# Mutating a nanobody against polyadenylate-binding protein 5

Our target was the RRM domain of human polyadenylate-binding protein 5: GNIFIKNLDKSIDNRALFYLFSAFGNILSCKVVCDDNGSKGYAYVHFDSLAAANRAIWHMNGVRLNNRQVYVGRFKF

Our starting nanobody, numbered sequentially rather than by an antibody scheme, was: QLQLVESGGGLVQAGGSMRLSCAASRNISGYSMGWHRQAPGKQRELVAKILIGGTYEADSVKGRFTISRDNTKNTVYLQMNSLKVEDTAVYYCAARYYSGDQPYWGQGTQVTVSS

Backbone model:
Amino acid sequence: GNIFIKNLDKSIDNRALFYLFSAFGNILSCKVVCDDNGSKGYAYVHFDSLAAANRAIWHMNGVRLNNRQVYVGRFKF
Amino acid sequence: QLQLVESGGGLVQAGGSMRLSCAASRNISGYSMGWHRQAPGKQRELVAKILIGGTYEADSVKGRFTISRDNTKNTVYLQMNSLKVEDTAVYYCAARYYSGDQPYWGQGTQVTVSS
């Protein structure tokens, strides 16, 4: 199961993202999208199951992380 | 199983403050903890949630309600300030383990805000 995270505080890097989202299940891969100036404020997490992705969305969507309200949802094209 | 017991509800005048508590029967560090409310004739709605790394507060209570937790006491709090008549509801504590799918609910505590 793949999820998309938006409005992510720029101080949150791949390590922090992995730590936070690993609570919901086994992560196959995760990536904070960056450019030459650092984080672009969005990220992807790929869990090994749909259930883990659903838990991550339920727990994290709308949560204020580092004073920014994140969007967490299913990743689709 | 995890048991949740709410307390601190009652009658309060509009503009007043109240603090709700939710005591858990075991360690809550692995749980997302939240407060929901249900007014007469309305659907139960999420009011505030606290979990690893962050909090959530519904738009209707943002700036007025603050959720917090004390893991050493296995207790979650909802501090409610600037109360309005529309905040009148039964308030329920809820818990969901991060890697689990089953929610746990308390029995509820009544909050009544009078004008």

Every structure and every shift in binding came from computation, not from measurement.

## 1. S32N+I52L+S99D

With S32N+I52L+S99D, computed binding went down sharply. In the starting nanobody, S32 in CDR1 had rested against the target's H59, while I52 in CDR2 and S99 in CDR3 only grazed the surface. The mutant could not be placed reliably on the target, so no single mutation could be blamed.

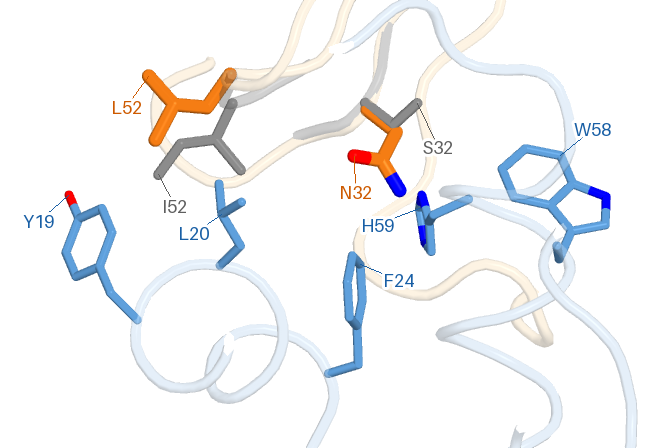
I52L and S32N are overlaid on the earlier pose, old side chains gray and new ones orange, with target Y19, L20, F24, W58 and H59 in blue. Only one of the repeated predictions is pictured each time, with dashes for its possible hydrogen bonds; the text goes by what most predictions agree on, which may be fewer bonds.

## 2. G54A+Y98L

G54A+Y98L left computed binding about level, and the start remained the running best. In CDR3, leucine covered the same target residues as tyrosine, A23, F24 and H59, suggesting that the ring was dispensable. In CDR2, A54 reached the target's V63 and I52 its L20, but L51 lost V63 and Y56 lost G62, perhaps an even trade.

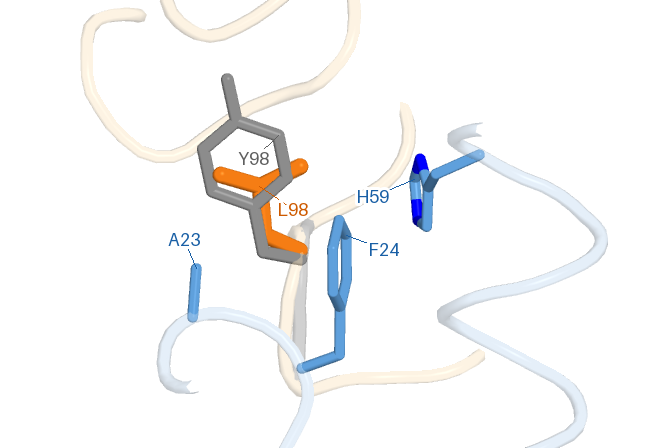
Y98L is shown beside target A23, F24 and H59.

## 3. K49W+T55Y

The CDR2 pair K49W+T55Y was computed to be strongly unfavorable. The binder's K49 had hydrogen-bonded to the backbone of target W58 and H59, and T55 had paired its backbone with that of target R64. No dependable complex emerged. Tryptophan cannot mimic lysine's flexible amino tip, although either new ring might have caused crowding.

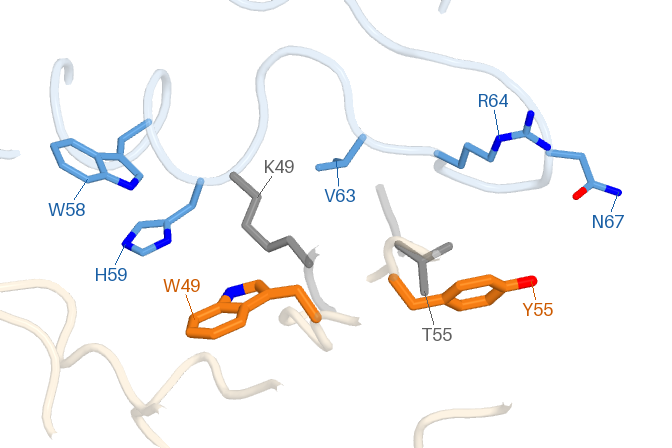
K49W and T55Y appear with target W58, H59, V63, R64 and N67.

## 4. S32Q+G54D

Computed binding also fell steeply for S32Q+G54D. Glutamine lengthened the small side chain facing target H59, and aspartate put a charge where glycine had skimmed target V63, R64 and L65. Either might have been hard to accommodate, but the binding orientation was too uncertain to tell.

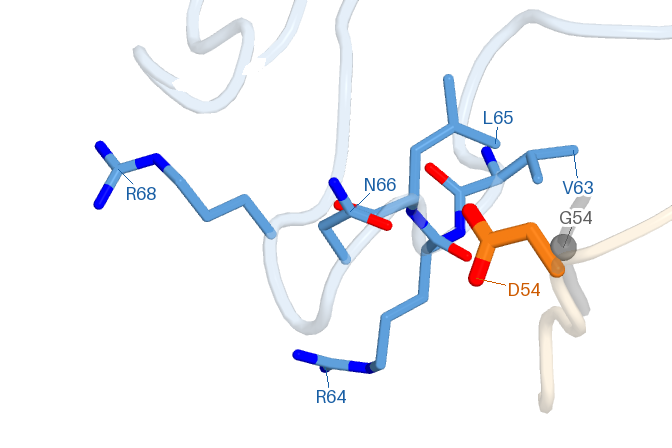
G54D is superimposed on the earlier pose near target V63, R64 and L65.

## 5. L51F+Y98Q+S99Y

L51F+Y98Q+S99Y sent computed binding far down. The binder's L51 had lain against target H59, M60 and V63, and Y98 against A23, F24 and H59. The mutant had no trustworthy placement. Extra bulk at 51 or 99, or a polar amide on the largely hydrophobic patch under 98, could have been responsible.

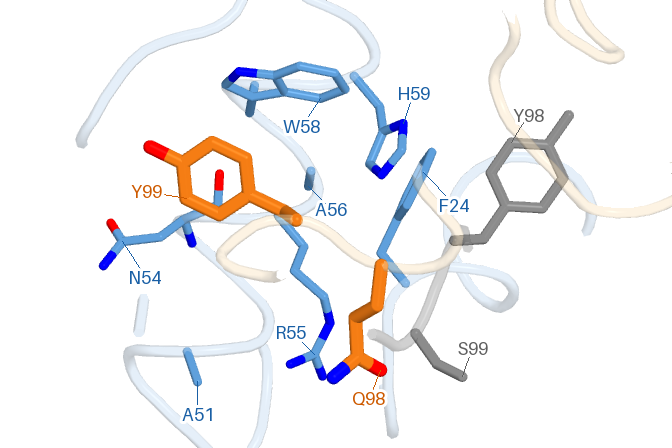
Y98Q and S99Y are laid onto the earlier pose near target F24, R55, W58 and H59.

## 6. L51V

L51V alone was computed to be favorable and gave us a new running best. Valine kept the contacts with target M60 and V63 while giving up H59. So losing a contact was no obstacle here: the shorter hydrophobic side chain may simply have fitted the space more comfortably.

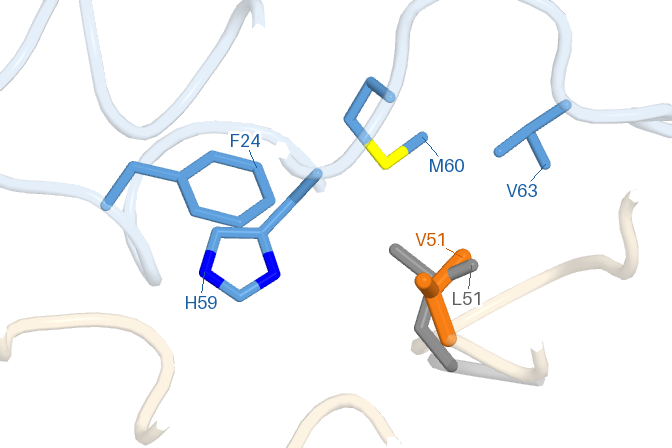
L51V is drawn among target F24, H59, M60 and V63.

## 7. I52F+Y56W+Y98L

On that background, I52F+Y56W+Y98L raised computed binding, and all three mutations were carried forward. Where isoleucine had only brushed the target, F52 settled against L20, A23, F24 and M60. W56, also in CDR2, firmed up a faint contact with target G62 and V63, while L98 kept tyrosine's partners. The larger rings plausibly buried more nonpolar surface, though their contributions were not separated.

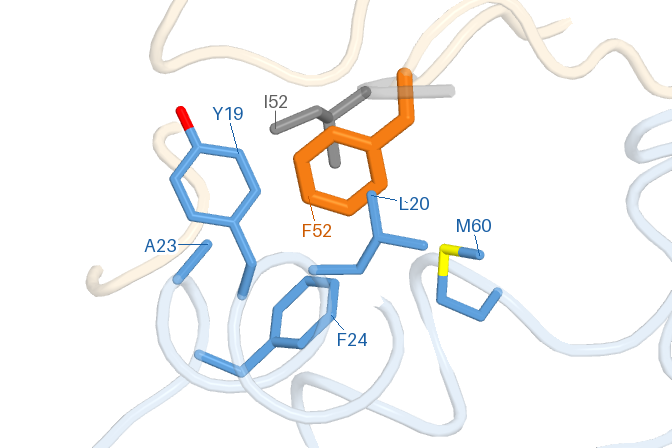
I52F faces target Y19, L20, A23, F24 and M60.

## 8. I28T+Y97S

Computed binding went up again with I28T+Y97S, which joined the running best. Position 28 in CDR1 had no lasting target contact before or after. Y97 had hardly reached target H59, but S97 made a backbone hydrogen bond to it, and neighboring L98 gained one to target R55. The smaller residue may have let CDR3 settle closer, though T28 could have helped indirectly.

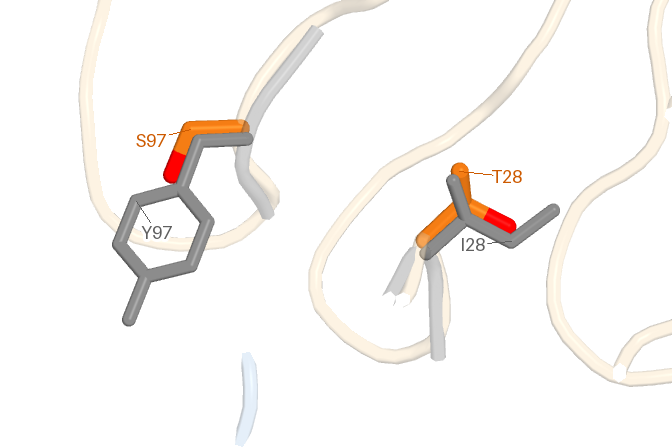
Y97S and I28T are shown with no target residue near enough to draw.

## 9. V51G+T55N+S97M

V51G+T55N+S97M was computed to be highly unfavorable. Glycine removed the side chain that had met target M60 and V63, while the other mutations altered residues hydrogen-bonded to target R64 and H59. Lost hydrophobic packing was a reasonable suspect, but there was no reliable complex in which to check it.

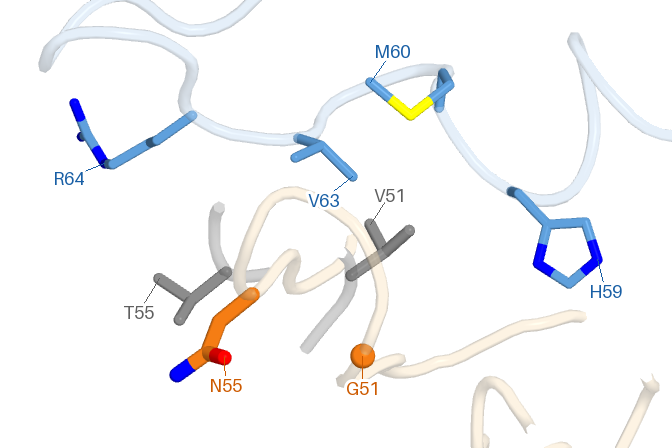
T55N and V51G appear beside target H59, M60, V63 and R64.

## 10. F52L+R96S+G100R

For F52L+R96S+G100R, computed binding scarcely moved, and the running best stood. L52 held target L20, A23 and F24 but lost M60. In CDR3, S96 gave up arginine's packing against target W58, and R100 only skirted R55. Elsewhere, the binder's S32 lost a hydrogen bond to H59 and W56 lost contact with G62, perhaps offset by a new backbone hydrogen bond from S99 to target R55.

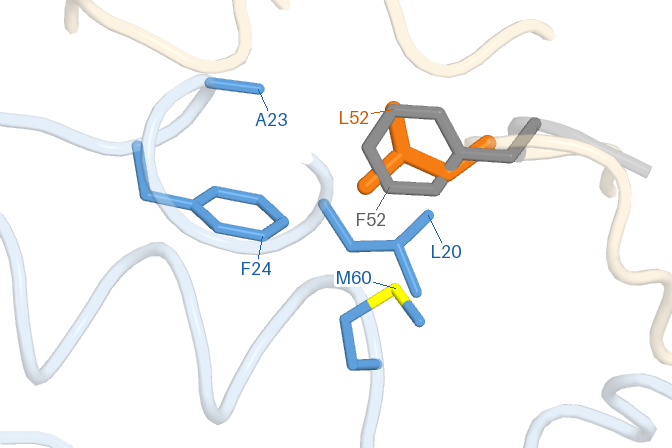
F52L is shown against target L20, A23, F24 and M60.

## 11. T55V+R96T+S97Y

Computed binding went down with T55V+R96T+S97Y. V55 kept the backbone pairing with target R64 and added packing, the binder's E57 gained a salt bridge to R64, and T96 touched target W58 and H59. However, with tyrosine back at 97, the backbone hydrogen bonds from 97 and 98 to the target disappeared. Those bonds seemed to outweigh the gains.

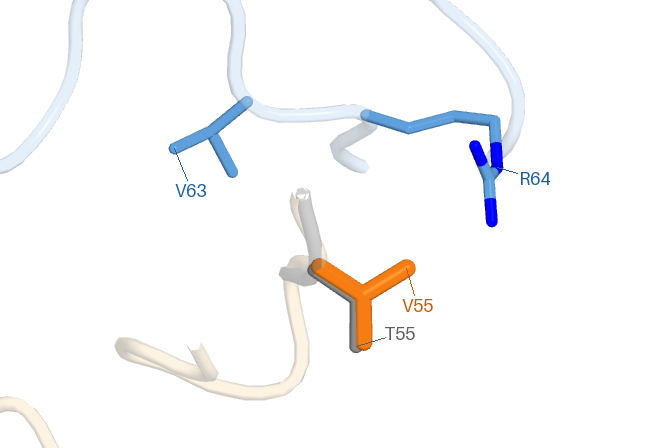
T55V sits next to target V63 and R64.

## 12. R96G+S99W+G100W

R96G+S99W+G100W, all in CDR3, was computed to be very unfavorable. W99 gained packing against target A23 and G25 and a backbone hydrogen bond to R55, while W100 stayed peripheral. But G96 lost the target's W58, L98 lost A23, and D101 lost its salt bridge to R55. A flexible glycine and two bulky rings may have unsettled the loop.

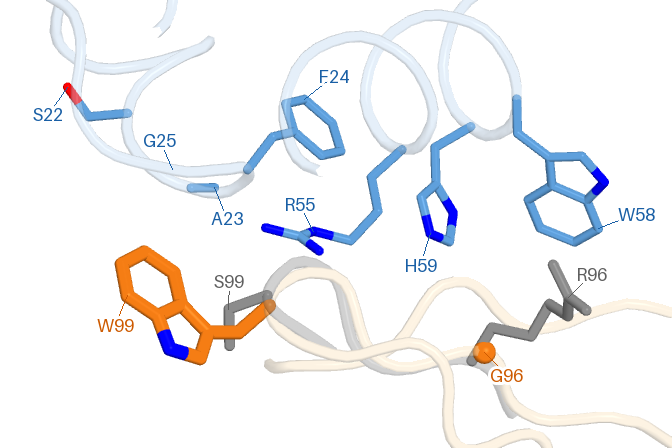
S99W and R96G are drawn with target A23, G25, R55, W58 and H59.

## 13. G100R

G100R by itself was computed to be roughly neutral and was not kept. Like glycine, arginine only grazed target R55, although the binder's S99 gained a backbone hydrogen bond to that residue and D101 packed against it. The contacts did not explain the lack of benefit.

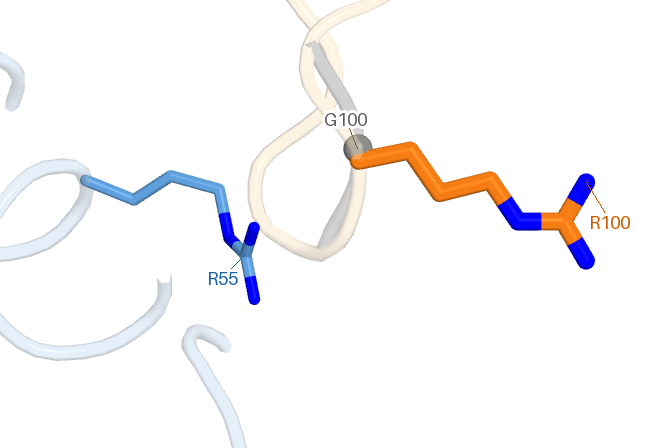
G100R is shown near target R55.

## 14. R96T

R96T made no appreciable difference to computed binding, so R96 stayed. Threonine kept target W58 and added H59, while the salt bridge between the binder's D101 and target R55 was lost. Apparently neither that bridge nor a positive charge at 96 was essential.

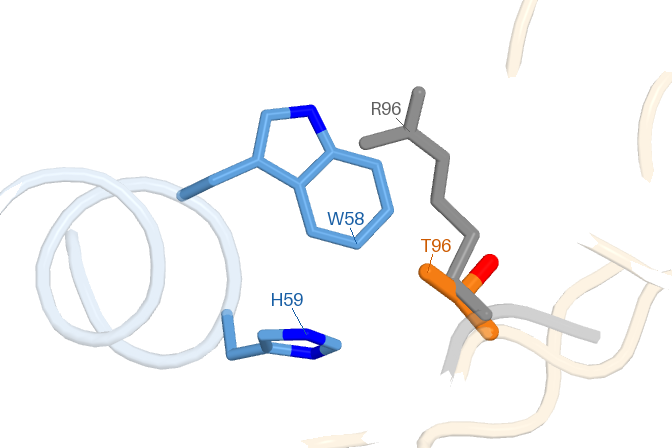
R96T appears alongside target W58 and H59.

## 15. F52Y

With F52Y, computed binding held about steady, and phenylalanine remained. Tyrosine hydrogen-bonded to the backbone of target L20 and still lay against L20 and M60, but no longer against A23 and F24. The polar gain seemed to balance the hydrophobic loss.

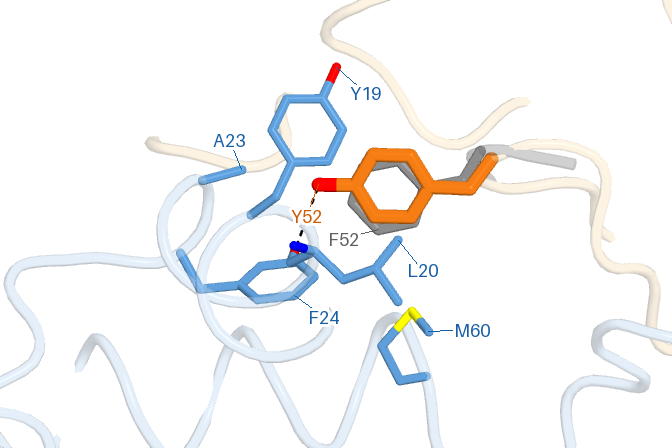
F52Y is drawn with target Y19, L20, A23, F24 and M60.

## 16. S29T+G53D+G100R+P103T

S29T+G53D+G100R+P103T was computed to be favorable and became the running best. Positions 29 in CDR1 and 103 in CDR3 still made no steady contact, while D53 in CDR2 came just within reach of target R64 and L65. R100 stayed marginal, and S99 again gained its backbone hydrogen bond to target R55. Since G100R alone had been neutral, the others probably contributed. Attraction between D53 and R64 was possible, but no salt bridge appeared, and the cause remained unclear.

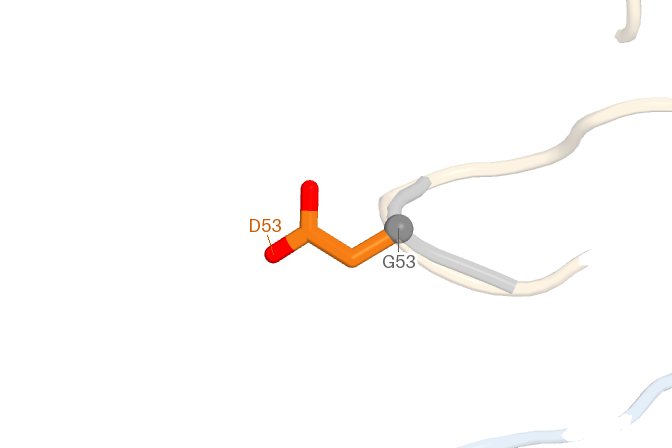
G53D is shown without target residues, none being close enough to draw.

## 17. S32R+L98G

S32R+L98G drove computed binding well down. A long, charged side chain replaced the serine beside target H59, and glycine removed the leucine that had covered target A23, F24 and H59. With no convincing bound arrangement to inspect, both crowding and lost packing remained plausible.

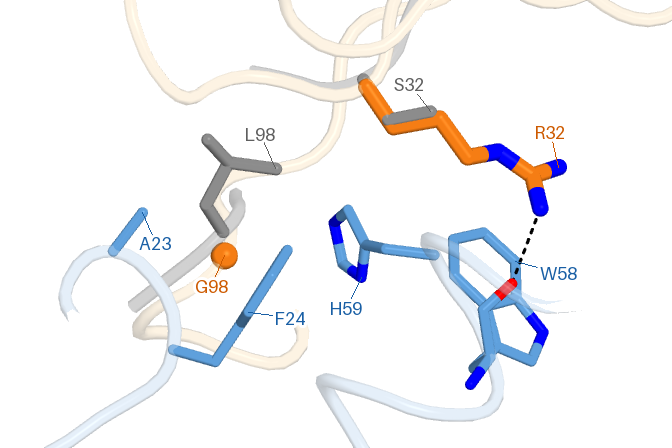
L98G and S32R appear with target A23, F24, W58 and H59.

## 18. F52L+G54A+R96T+R100K

F52L+G54A+R96T+R100K was computed to be markedly unfavorable. L52 retained only target L20, losing A23, F24 and M60. A54 pressed against target V63 and L65, while the binder's V51 shifted from V63 to H59. T96 and K100 kept their predecessors' contacts. F52L, G54A and R96T had each appeared in neutral mutants, so the combination, now flanking D53, may have displaced CDR2.

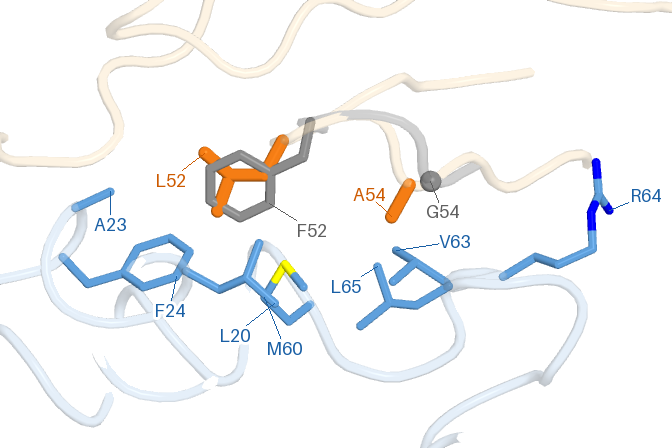
F52L and G54A are shown among target L20, A23, F24, M60, V63 and L65.

## What the predictions favored

The overall best was mutant 16, with computed binding far above the start. It carried I28T+S29T+L51V+I52F+G53D+Y56W+Y97S+Y98L+G100R+P103T.

Its sequence was: QLQLVESGGGLVQAGGSMRLSCAASRNTTGYSMGWHRQAPGKQRELVAKIVFDGTWEADSVKGRFTISRDNTKNTVYLQMNSLKVEDTAVYYCAARSLSRDQTYWGQGTQVTVSS

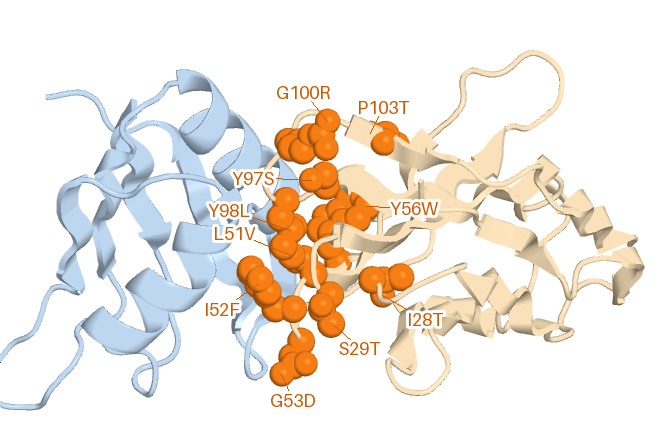
The final complex has the target in pale blue and the binder in pale orange, with side chains that differ from the start as orange spheres.

So what did this target want? The predictions favored hydrophobic side chains of the proper size: a compact valine at binder position 51 against target M60 and V63, an aromatic ring at 52 on the patch around L20 and M60, tryptophan at 56 over G62 and V63, and leucine or tyrosine at 98 against A23, F24 and H59.

Around that core, the favored design kept K49 bonded to the backbone of target W58 and H59, T55 paired with target R64, and a small S32 beside H59. Serine at 97 accompanied backbone hydrogen bonds from CDR3 to target H59 and R55. Positions 96 and 100 were more forgiving, and the D101 salt bridge looked optional.

The predictions disfavored mutants with longer side chains at 32, glycine at 51 or 98, tryptophan at 49, or bulky residues at 97 or 99, though all of these were tested only in combinations. They also cautioned against assuming that mutations tolerated separately would be tolerated together.